# Reading a nanobody interface on a Liebevirus RNA binding protein

The surface covered by this nanobody, on an RNA binding protein from Liebevirus, centred on a β-strand with exposed backbone and aromatic side chains. Proline-rich loops flanked the strand, and acidic residues lay at its end. All structures and binding changes described here were computed, and none was measured in the lab.

Target sequence: MTPAEALADAATTGSTATVIWSPDAPFPVAPRTGTIESLPGVPGGYLVRDLTRGTTFAFDAYDIADVIFE

Starting nanobody: QVQLVESGGGLVQPGGSLRLSCAASGFTSKQLLKGWFRQDPGKEREFVAALLEWLPDPAYADSVKGRFTISRDNAKNTLYLQMNNPKPEDTAVYYCARAKFVDLGDPVKYVDYWGQGTQVTVSS

Structure prediction before any mutation:
């Protein structure tokens, strides 16, 4: 399963996942863990949401290296 | 190489208006945030307004709501900030910005691209 396919699967199932960012990211970006949602009207765009902490991080599937299911 | 070029800054009287423009070129990847930030000397850049690509309504800092309006012209790849009823505290260097990653709790943190800035001075 590619990272993009894993994101789409997590968004469909509502599974909690950890997103690992591409090494090409321009900043040190910490992995984010939470529920995954697709961005309406933005193909390939996603959010990762930790509802416990209230943090939300928007990104494009092109910019990830891995998705780890917990 | 990507470029963001601001224009339209200058001196404005309180109660007047000013429109800033930001022409973008060379972008080949998706940008989820397109926005305006501002900075006083010796302070950190602060959020002013943004278009978030997945949301229909723009986001505004509380200090500018009802006075400033962000908009865009996709054909010209240009972002605008209409500044109505400016106040002396709006005096700053205004930067346009784009980001591939957006932390909704801290939008400035992951801005990838900045313009060189345009000075706005609101006379007292």
């Amino acid at each position: 399963m590619t990272p993009a396919e894993a994101l789409a699967d997590a968004a469909t199932t509502g599974s909690t996942a950890t997103v690992i960012w591409s090494p090409d990211a321009p900043f040190p970006v910490a992995p984010r863990t939470g529920t995954i949602e697709s961005l309406p009207g933005v193909p390939g765009g996603y959010l990762v949401r930790d509802l416990t902490r209230g943090t939300t991080f928007a990104f494009d599937a092109y910019d990830i290296a891995d998705v780890i299911f917990e | 190489q990507v470029q963001l070029v601001e224009s339209g800054g200058g001196l404005v009287q309180p109660g007047g208006s000013l429109r800033l423009s930001c022409a973008a070129s060379g972008f080949t990847s998706k940008q989820l945030l397109k926005g305006w930030f501002r900075q006083d000397p010796g302070k950190e850049r602060e959020f002013v307004a943004a278009l978030l690509e997945w949301l229909p309504d723009p986001a505004y800092a509380d200090s500018v709501k009802g006075r400033f309006t962000i908009s865009r012209d996709n054909a010209k790849n240009t972002l605008y900030l209409q500044m109505n009823n400016p106040k002396p505290e709006d005096t700053a260097v205004y930067y346009c910005a784009r980001a591939k990653f957006v932390d909704l709790g801290d939008p400035v943190k992951y801005v990838d691209y900045w313009g060189q800035g345009t000075q706005v001075t609101v006379s007292s």

Residues are numbered sequentially along each chain, without an antibody numbering scheme. In the starting model, CDR3 ran along the target strand, with binder V102 and L104 making backbone hydrogen bonds to target A58 and T56. Binder L32 in CDR1 and W54 in CDR2 rested against target L39 and A58. Each trial altered the best design so far, called the reference, and every substitution was in the binder.

## K30L

With K30L included, the binder was predicted to track the reference closely. The CDR1 lysine had lain against target V42, hydrogen-bonded to the P43 backbone and formed a salt bridge with D60. Leucine touched V42 and D60 but could make neither polar bond, which suggests that those bonds added little net benefit with lysine. The substitution was not kept.

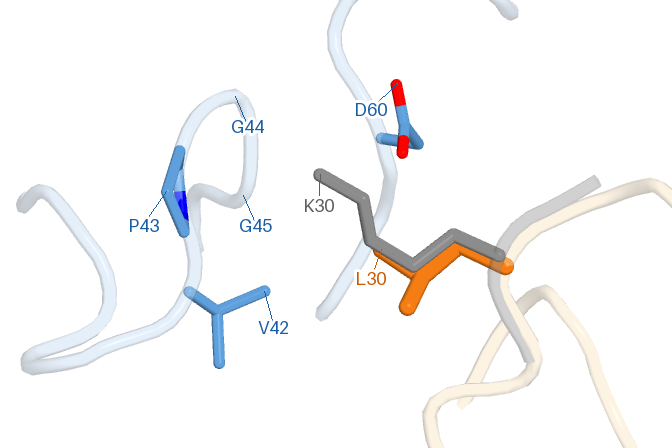
K30L beside target V42, P43 and D60, with the old side chain gray, the new one orange and target residues blue. Here and below, any dashes link polar atoms that lie close in one sampled model; the text counts only contacts that most of the models share.

## F101I

The modelled interaction of the F101I variant kept about the strength of the reference. This CDR3 phenylalanine had spread across target W21, A25, P26, F57, F59 and D63, whereas isoleucine reached only F57. The contacts do not explain why so much could be given up so cheaply. Phenylalanine stayed.

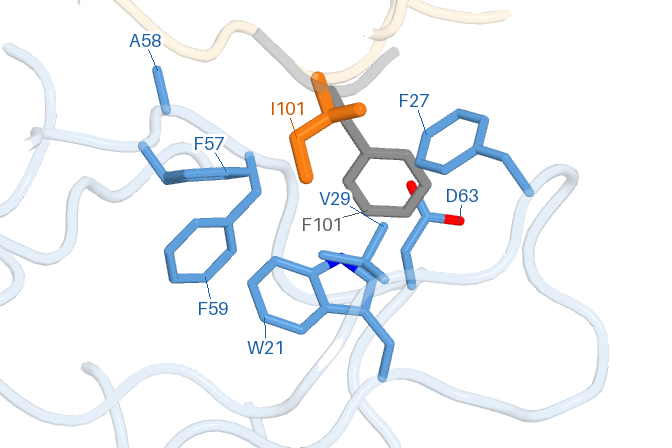
F101I with target W21, F57, F59 and D63.

## L32H/L104G/D112E

For this binder, L32H/L104G/D112E was predicted to hinder binding severely, and no reliable pose emerged. In the reference, binder L32 had nestled against target L39, A58 and F59, L104 had paired with T56, and D112 had touched P26 and F27. A polar ring on a hydrophobic patch, or a flexible glycine in the paired strand, could have done harm, but the effects were inseparable. The set was discarded.

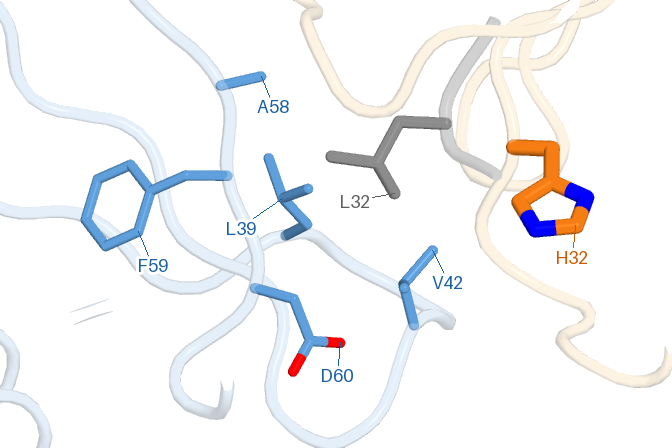
L32H, laid onto the earlier design's pose, near target L39, A58 and F59.

## D112S

The D112S variant's predicted affinity was roughly maintained. Aspartate, late in CDR3, had leaned on target P26 and F27, and the smaller serine only grazed them. Neither that contact nor the charge appeared essential. The reference was unchanged.

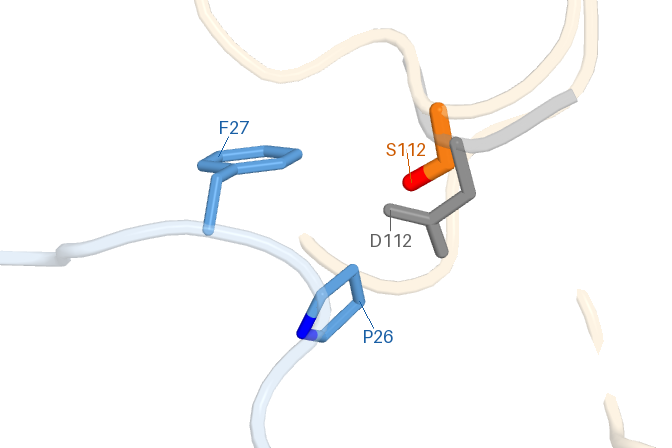
D112S next to target P26 and F27.

## D103G

In the D103G variant, the computed interaction was greatly weakened. The CDR3 aspartate had formed a salt bridge with target R32 and rested on F57. Glycine merely brushed T56 and F57, and a new contact between binder F101 and target V29 did not compensate. Besides removing the side chain, glycine may have loosened the backbone between the strand-pairing binder residues V102 and L104. It was rejected.

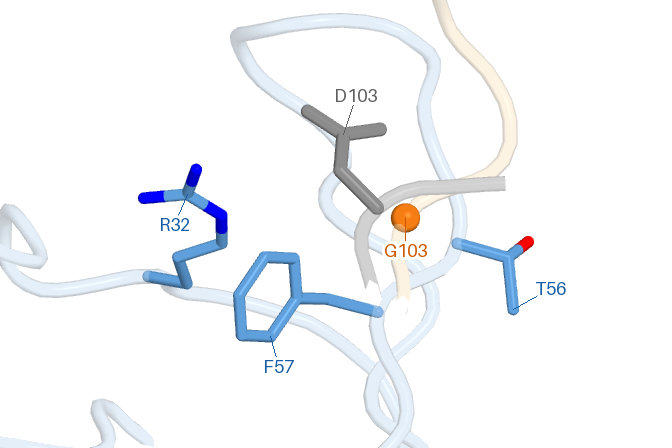
D103G with target R32, T56 and F57.

## L32A/K100Y/V111I

With L32A/K100Y/V111I, the predicted interaction was strongly disfavoured, and the complex could not be placed with confidence. Alanine shortened the leucine that had covered target L39, A58 and F59, while tyrosine removed the CDR3 charge that had paired with target D63. Binder V111 had only skimmed target F27. The first two changes seem the likelier culprits, though neither was isolated, and none was kept.

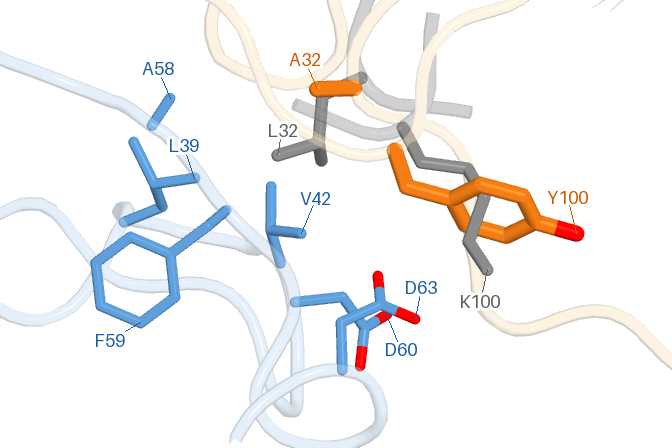
K100Y and L32A with target L39, A58, F59 and D63.

## V102M

With V102M included, the binder was predicted to fall far below the reference, with no dependable pose. Valine had exchanged backbone hydrogen bonding with target A58, which methionine could in principle also do. However, β-branched valine favours an extended strand, and the longer, more flexible methionine may have disturbed that geometry or lacked room. Valine was retained.

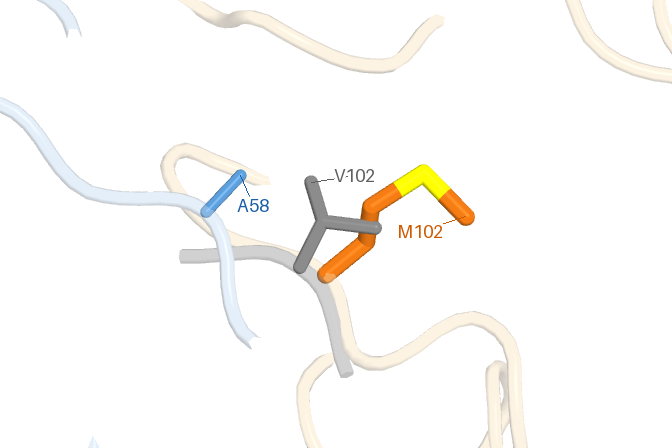
V102M beside target A58.

## K30R

The modelled interaction of the K30R variant gained strength over the reference. Arginine preserved lysine's contact with target V42, its hydrogen bond to the P43 backbone and its salt bridge with D60. Binder E53 in CDR2 also settled against V42. The broad guanidinium group may have bridged the loop backbone and the carboxylate with better geometry. This variant became the reference.

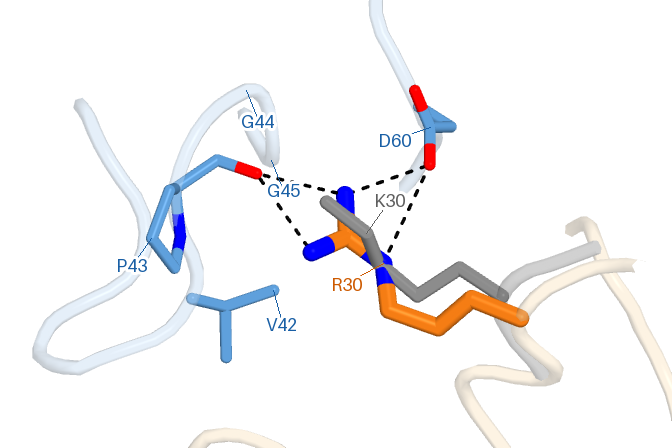
K30R with target V42, P43 and D60.

## D112E

For this binder, D112E was predicted to help binding. Glutamate stayed against target P26 but no longer lay on F27, and binder K100 gained close contact with target D63. The longer side chain may have let CDR3 settle differently, although the contacts explain the gain poorly. Its presence in the earlier L32H/L104G/D112E set had evidently said little about its own merit. It was carried forward alongside K30R.

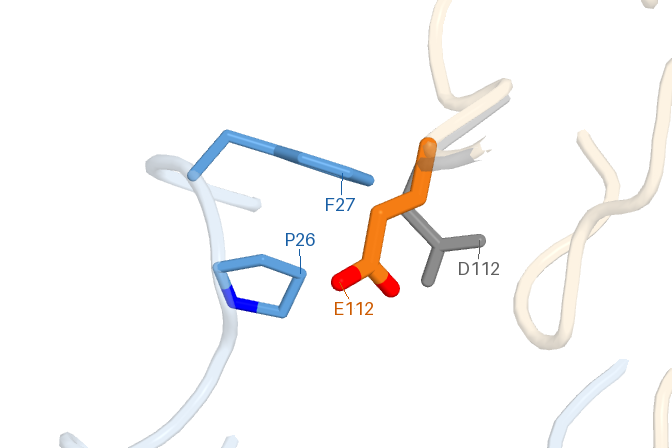
D112E next to target P26 and F27.

## L32F

The L32F variant's predicted affinity decreased sharply. Phenylalanine kept leucine's contacts with target L39, A58 and F59 and extended to V42, G45 and D60. Binder W54 meanwhile lost target P40 and met L47. The ring was probably too bulky and shifted its neighbours, so a wider footprint need not mean a better fit. Leucine stayed.

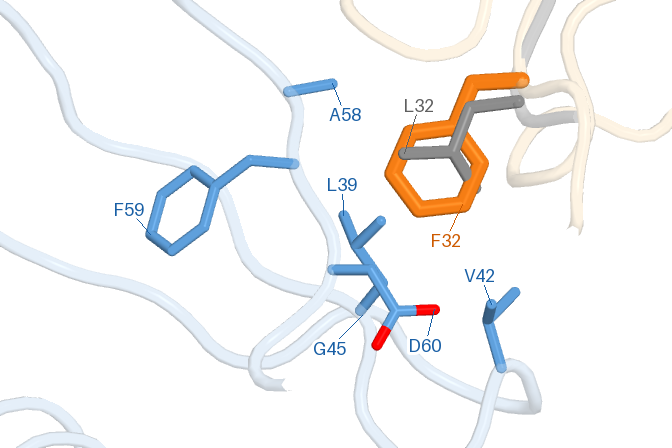
L32F among target L39, V42, G45, A58, F59 and D60.

## L32N/E53P/Y110R

In the L32N/E53P/Y110R variant, the computed interaction was much weakened, leaving no trustworthy pose. Asparagine made binder position 32 polar, and proline constrained CDR2 where E53 had lightly touched target V42. Binder Y110 in CDR3 had covered target F27, V29 and F57 and hydrogen-bonded to R32, so an arginine there risked charge repulsion. Any of these could have contributed, and all were dropped.

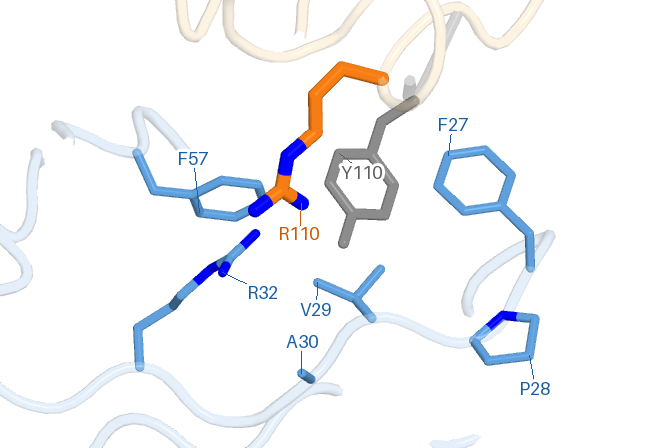
Y110R, laid onto the earlier design's pose, near target F27, V29, R32 and F57.

## R30K

With R30K, the predicted interaction was essentially unaffected. Lysine held on to target V42 but lost arginine's bonds to P43 and D60, while binder K100 picked up target P26. Since the forward substitution had helped before D112E was present, arginine's advantage may depend on the rest of the binder. Arginine remained in the reference.

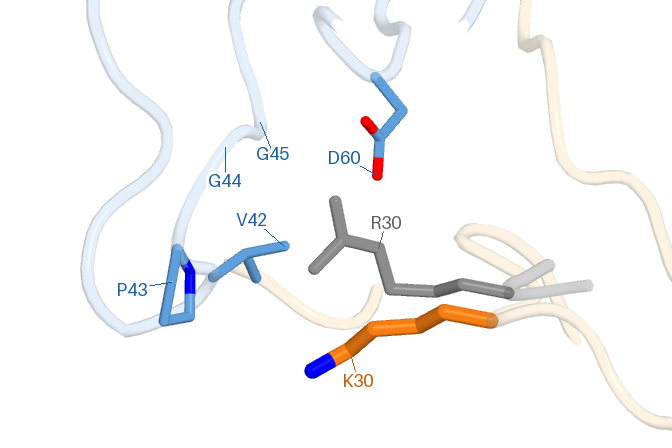
R30K with target V42, P43 and D60.

## S29L

With S29L included, the binder was expected to perform much like the reference. Neither serine nor leucine at this CDR1 position made lasting contact with the target, so the added hydrophobic surface apparently had nothing to bury against. It was not adopted.

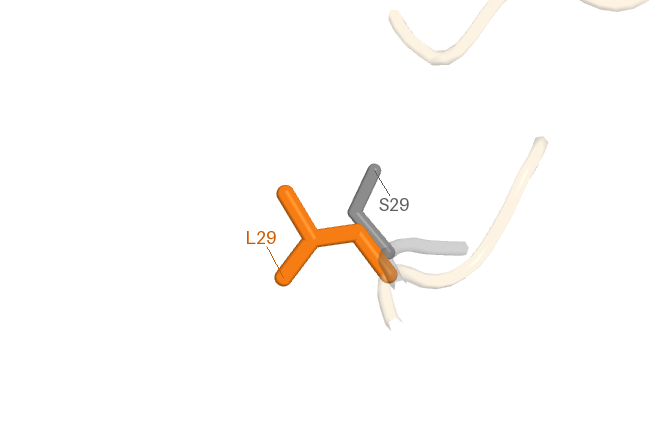
S29L, with no target residue close enough to be drawn.

## L32I

The modelled interaction of the L32I variant lost a great deal of strength against the reference. Isoleucine touched target A58 but let go of L39 and F59. The isomers share size and hydrophobicity, so branching nearer the backbone probably spoiled the fit. Together with L32F, this pointed to a site selective for shape, and leucine was kept.

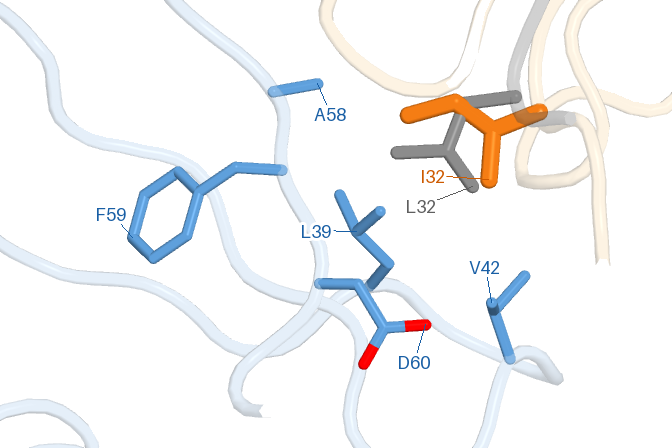
L32I with target L39, A58 and F59.

## D103Q

For this binder, D103Q was predicted to be about neutral. In this reference, aspartate no longer formed its salt bridge with target R32 and simply lay against F57, as glutamine also did. Binder K100 lost its close packing with target D63. Set beside D103G, the result suggested that having a side chain here mattered more than its charge, though the references differed. Aspartate stayed.

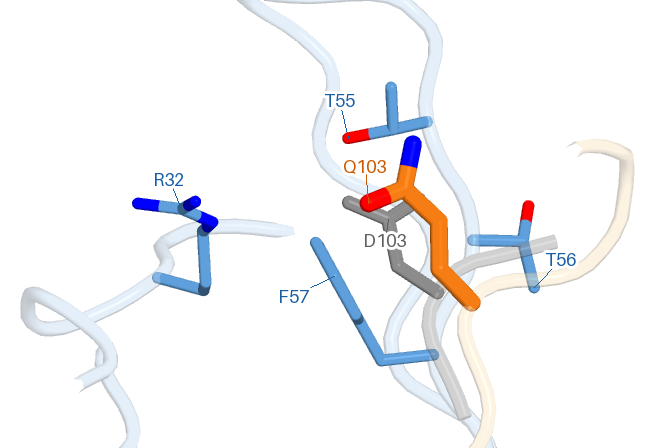
D103Q near target R32, T56 and F57.

## R30Y/F101K/Y110F

The R30Y/F101K/Y110F variant's predicted affinity decreased. Tyrosine at binder position 30 kept target V42 but lost the bonds to P43 and D60. Lysine at 101 kept target F57 and F59 and reached V29, but gave up W21 and D63. Phenylalanine at 110 preserved the ring contacts without the hydrogen bond to target R32. Elsewhere, binder E112 gained target F27, and binder K100 eased away from D63. Modest losses may have accumulated, but no single cause was established, and the set was rejected.

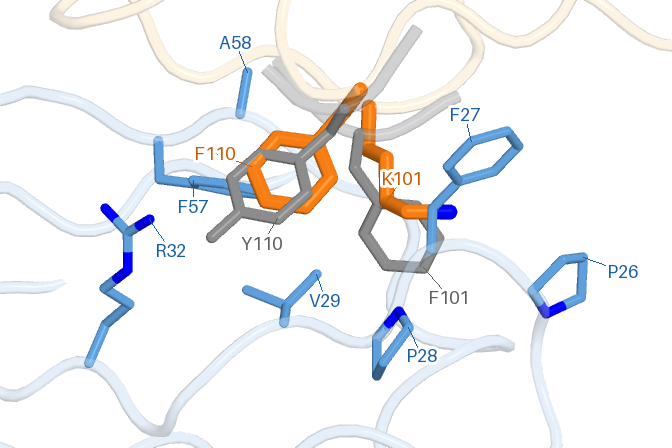
F101K and Y110F with target F27, V29, R32 and F57.

## D103T/L104Y/Y110I

In the D103T/L104Y/Y110I variant, the computed interaction was severely weakened. Threonine stayed on target F57 and added a hydrogen bond to the T56 backbone, while tyrosine at 104 touched T56 but lost leucine's backbone pairing. Isoleucine at 110 made no stable contact, abandoning target F27, V29, F57 and R32. Binder K100 gained target P26. The lost strand pairing and aromatic cover were both plausible causes, and nothing was carried forward.

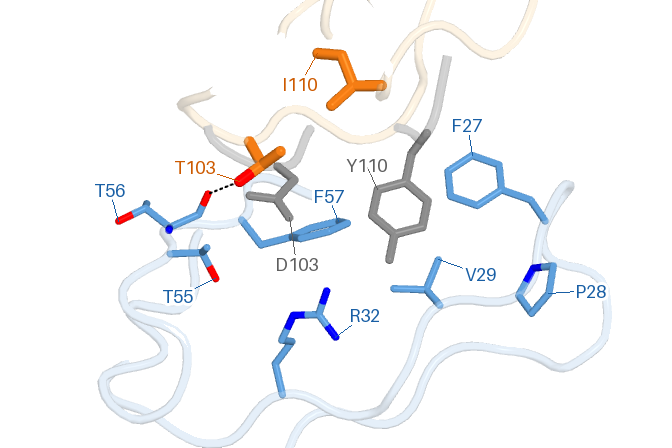
Y110I and D103T with target F27, V29, R32, T56 and F57.

## F101M/G105D/K109E

With F101M/G105D/K109E, the predicted interaction was favoured over the reference. Methionine kept target F57 and D63 and exchanged W21 and F59 for P26 and F27. Where binder G105 had grazed target T56, aspartate lay against T55 and hydrogen-bonded to the T56 backbone. Binder K109 had made no steady contact, and glutamate only brushed target F27. Binder E112 regained F27, while binder K100 lost its packing against target D63 but had a salt bridge to it. Extending the contact along the strand is an attractive explanation, but credit belongs to the set, which was kept whole.

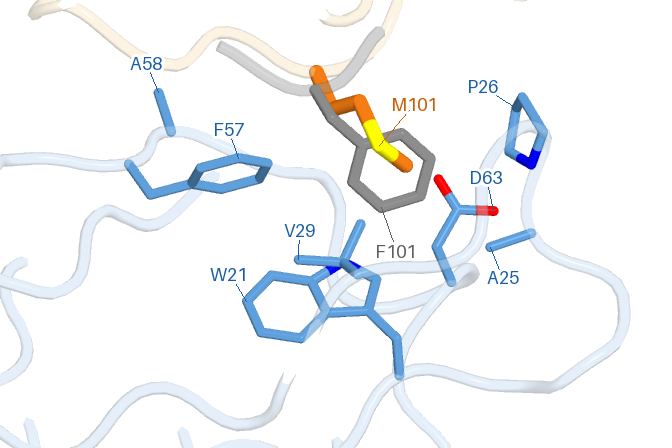
F101M with target W21, P26, F57 and D63.

## The final design

The best design carried K30R/F101M/G105D/K109E/D112E. It was predicted to bind far better than the starting nanobody, with a confidently modelled interface.

Final nanobody: QVQLVESGGGLVQPGGSLRLSCAASGFTSRQLLKGWFRQDPGKEREFVAALLEWLPDPAYADSVKGRFTISRDNAKNTLYLQMNNPKPEDTAVYYCARAKMVDLDDPVEYVEYWGQGTQVTVSS

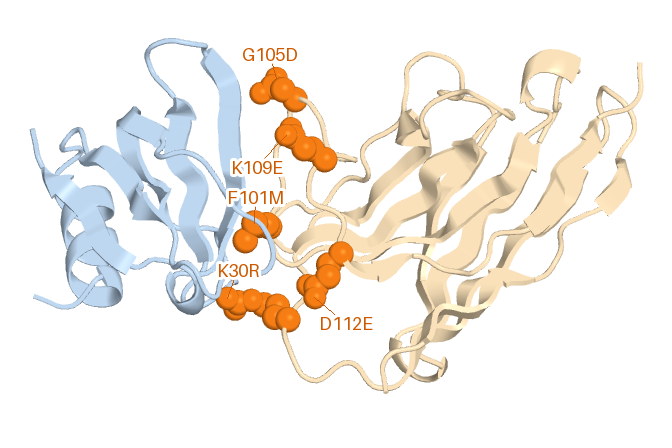
The whole final complex, with the target pale blue, the binder pale orange and side chains that differ from the start as orange spheres.

## What this target wants from a binder

The predictions favoured a CDR3 paired with the target strand, with binder V102 opposite A58 and L104 opposite T56. Valine suited 102, and position 103 appeared to need a side chain against target F57, with aspartate or glutamine serving. They also favoured leucine at binder position 32, fitted to target L39, A58 and F59 alongside binder W54. An aromatic ring at 110 over target F27, V29 and F57 looked valuable, although that position was never changed alone.

Around this core, the models preferred arginine at binder position 30, reaching target P43 and D60, though not in every background, and glutamate at 112 beside target P26. They retained binder K100 opposite target D63. Position 101 accepted varied hydrophobic side chains, and methionine there was favoured together with D105 and E109.

The predictions argued against added bulk or β-branching at binder position 32, methionine at 102 and glycine at 103. Combinations that replaced binder L104 or removed the ring at 110 also fared badly. Along the core, fit and backbone pairing appeared to matter more than touching additional target residues.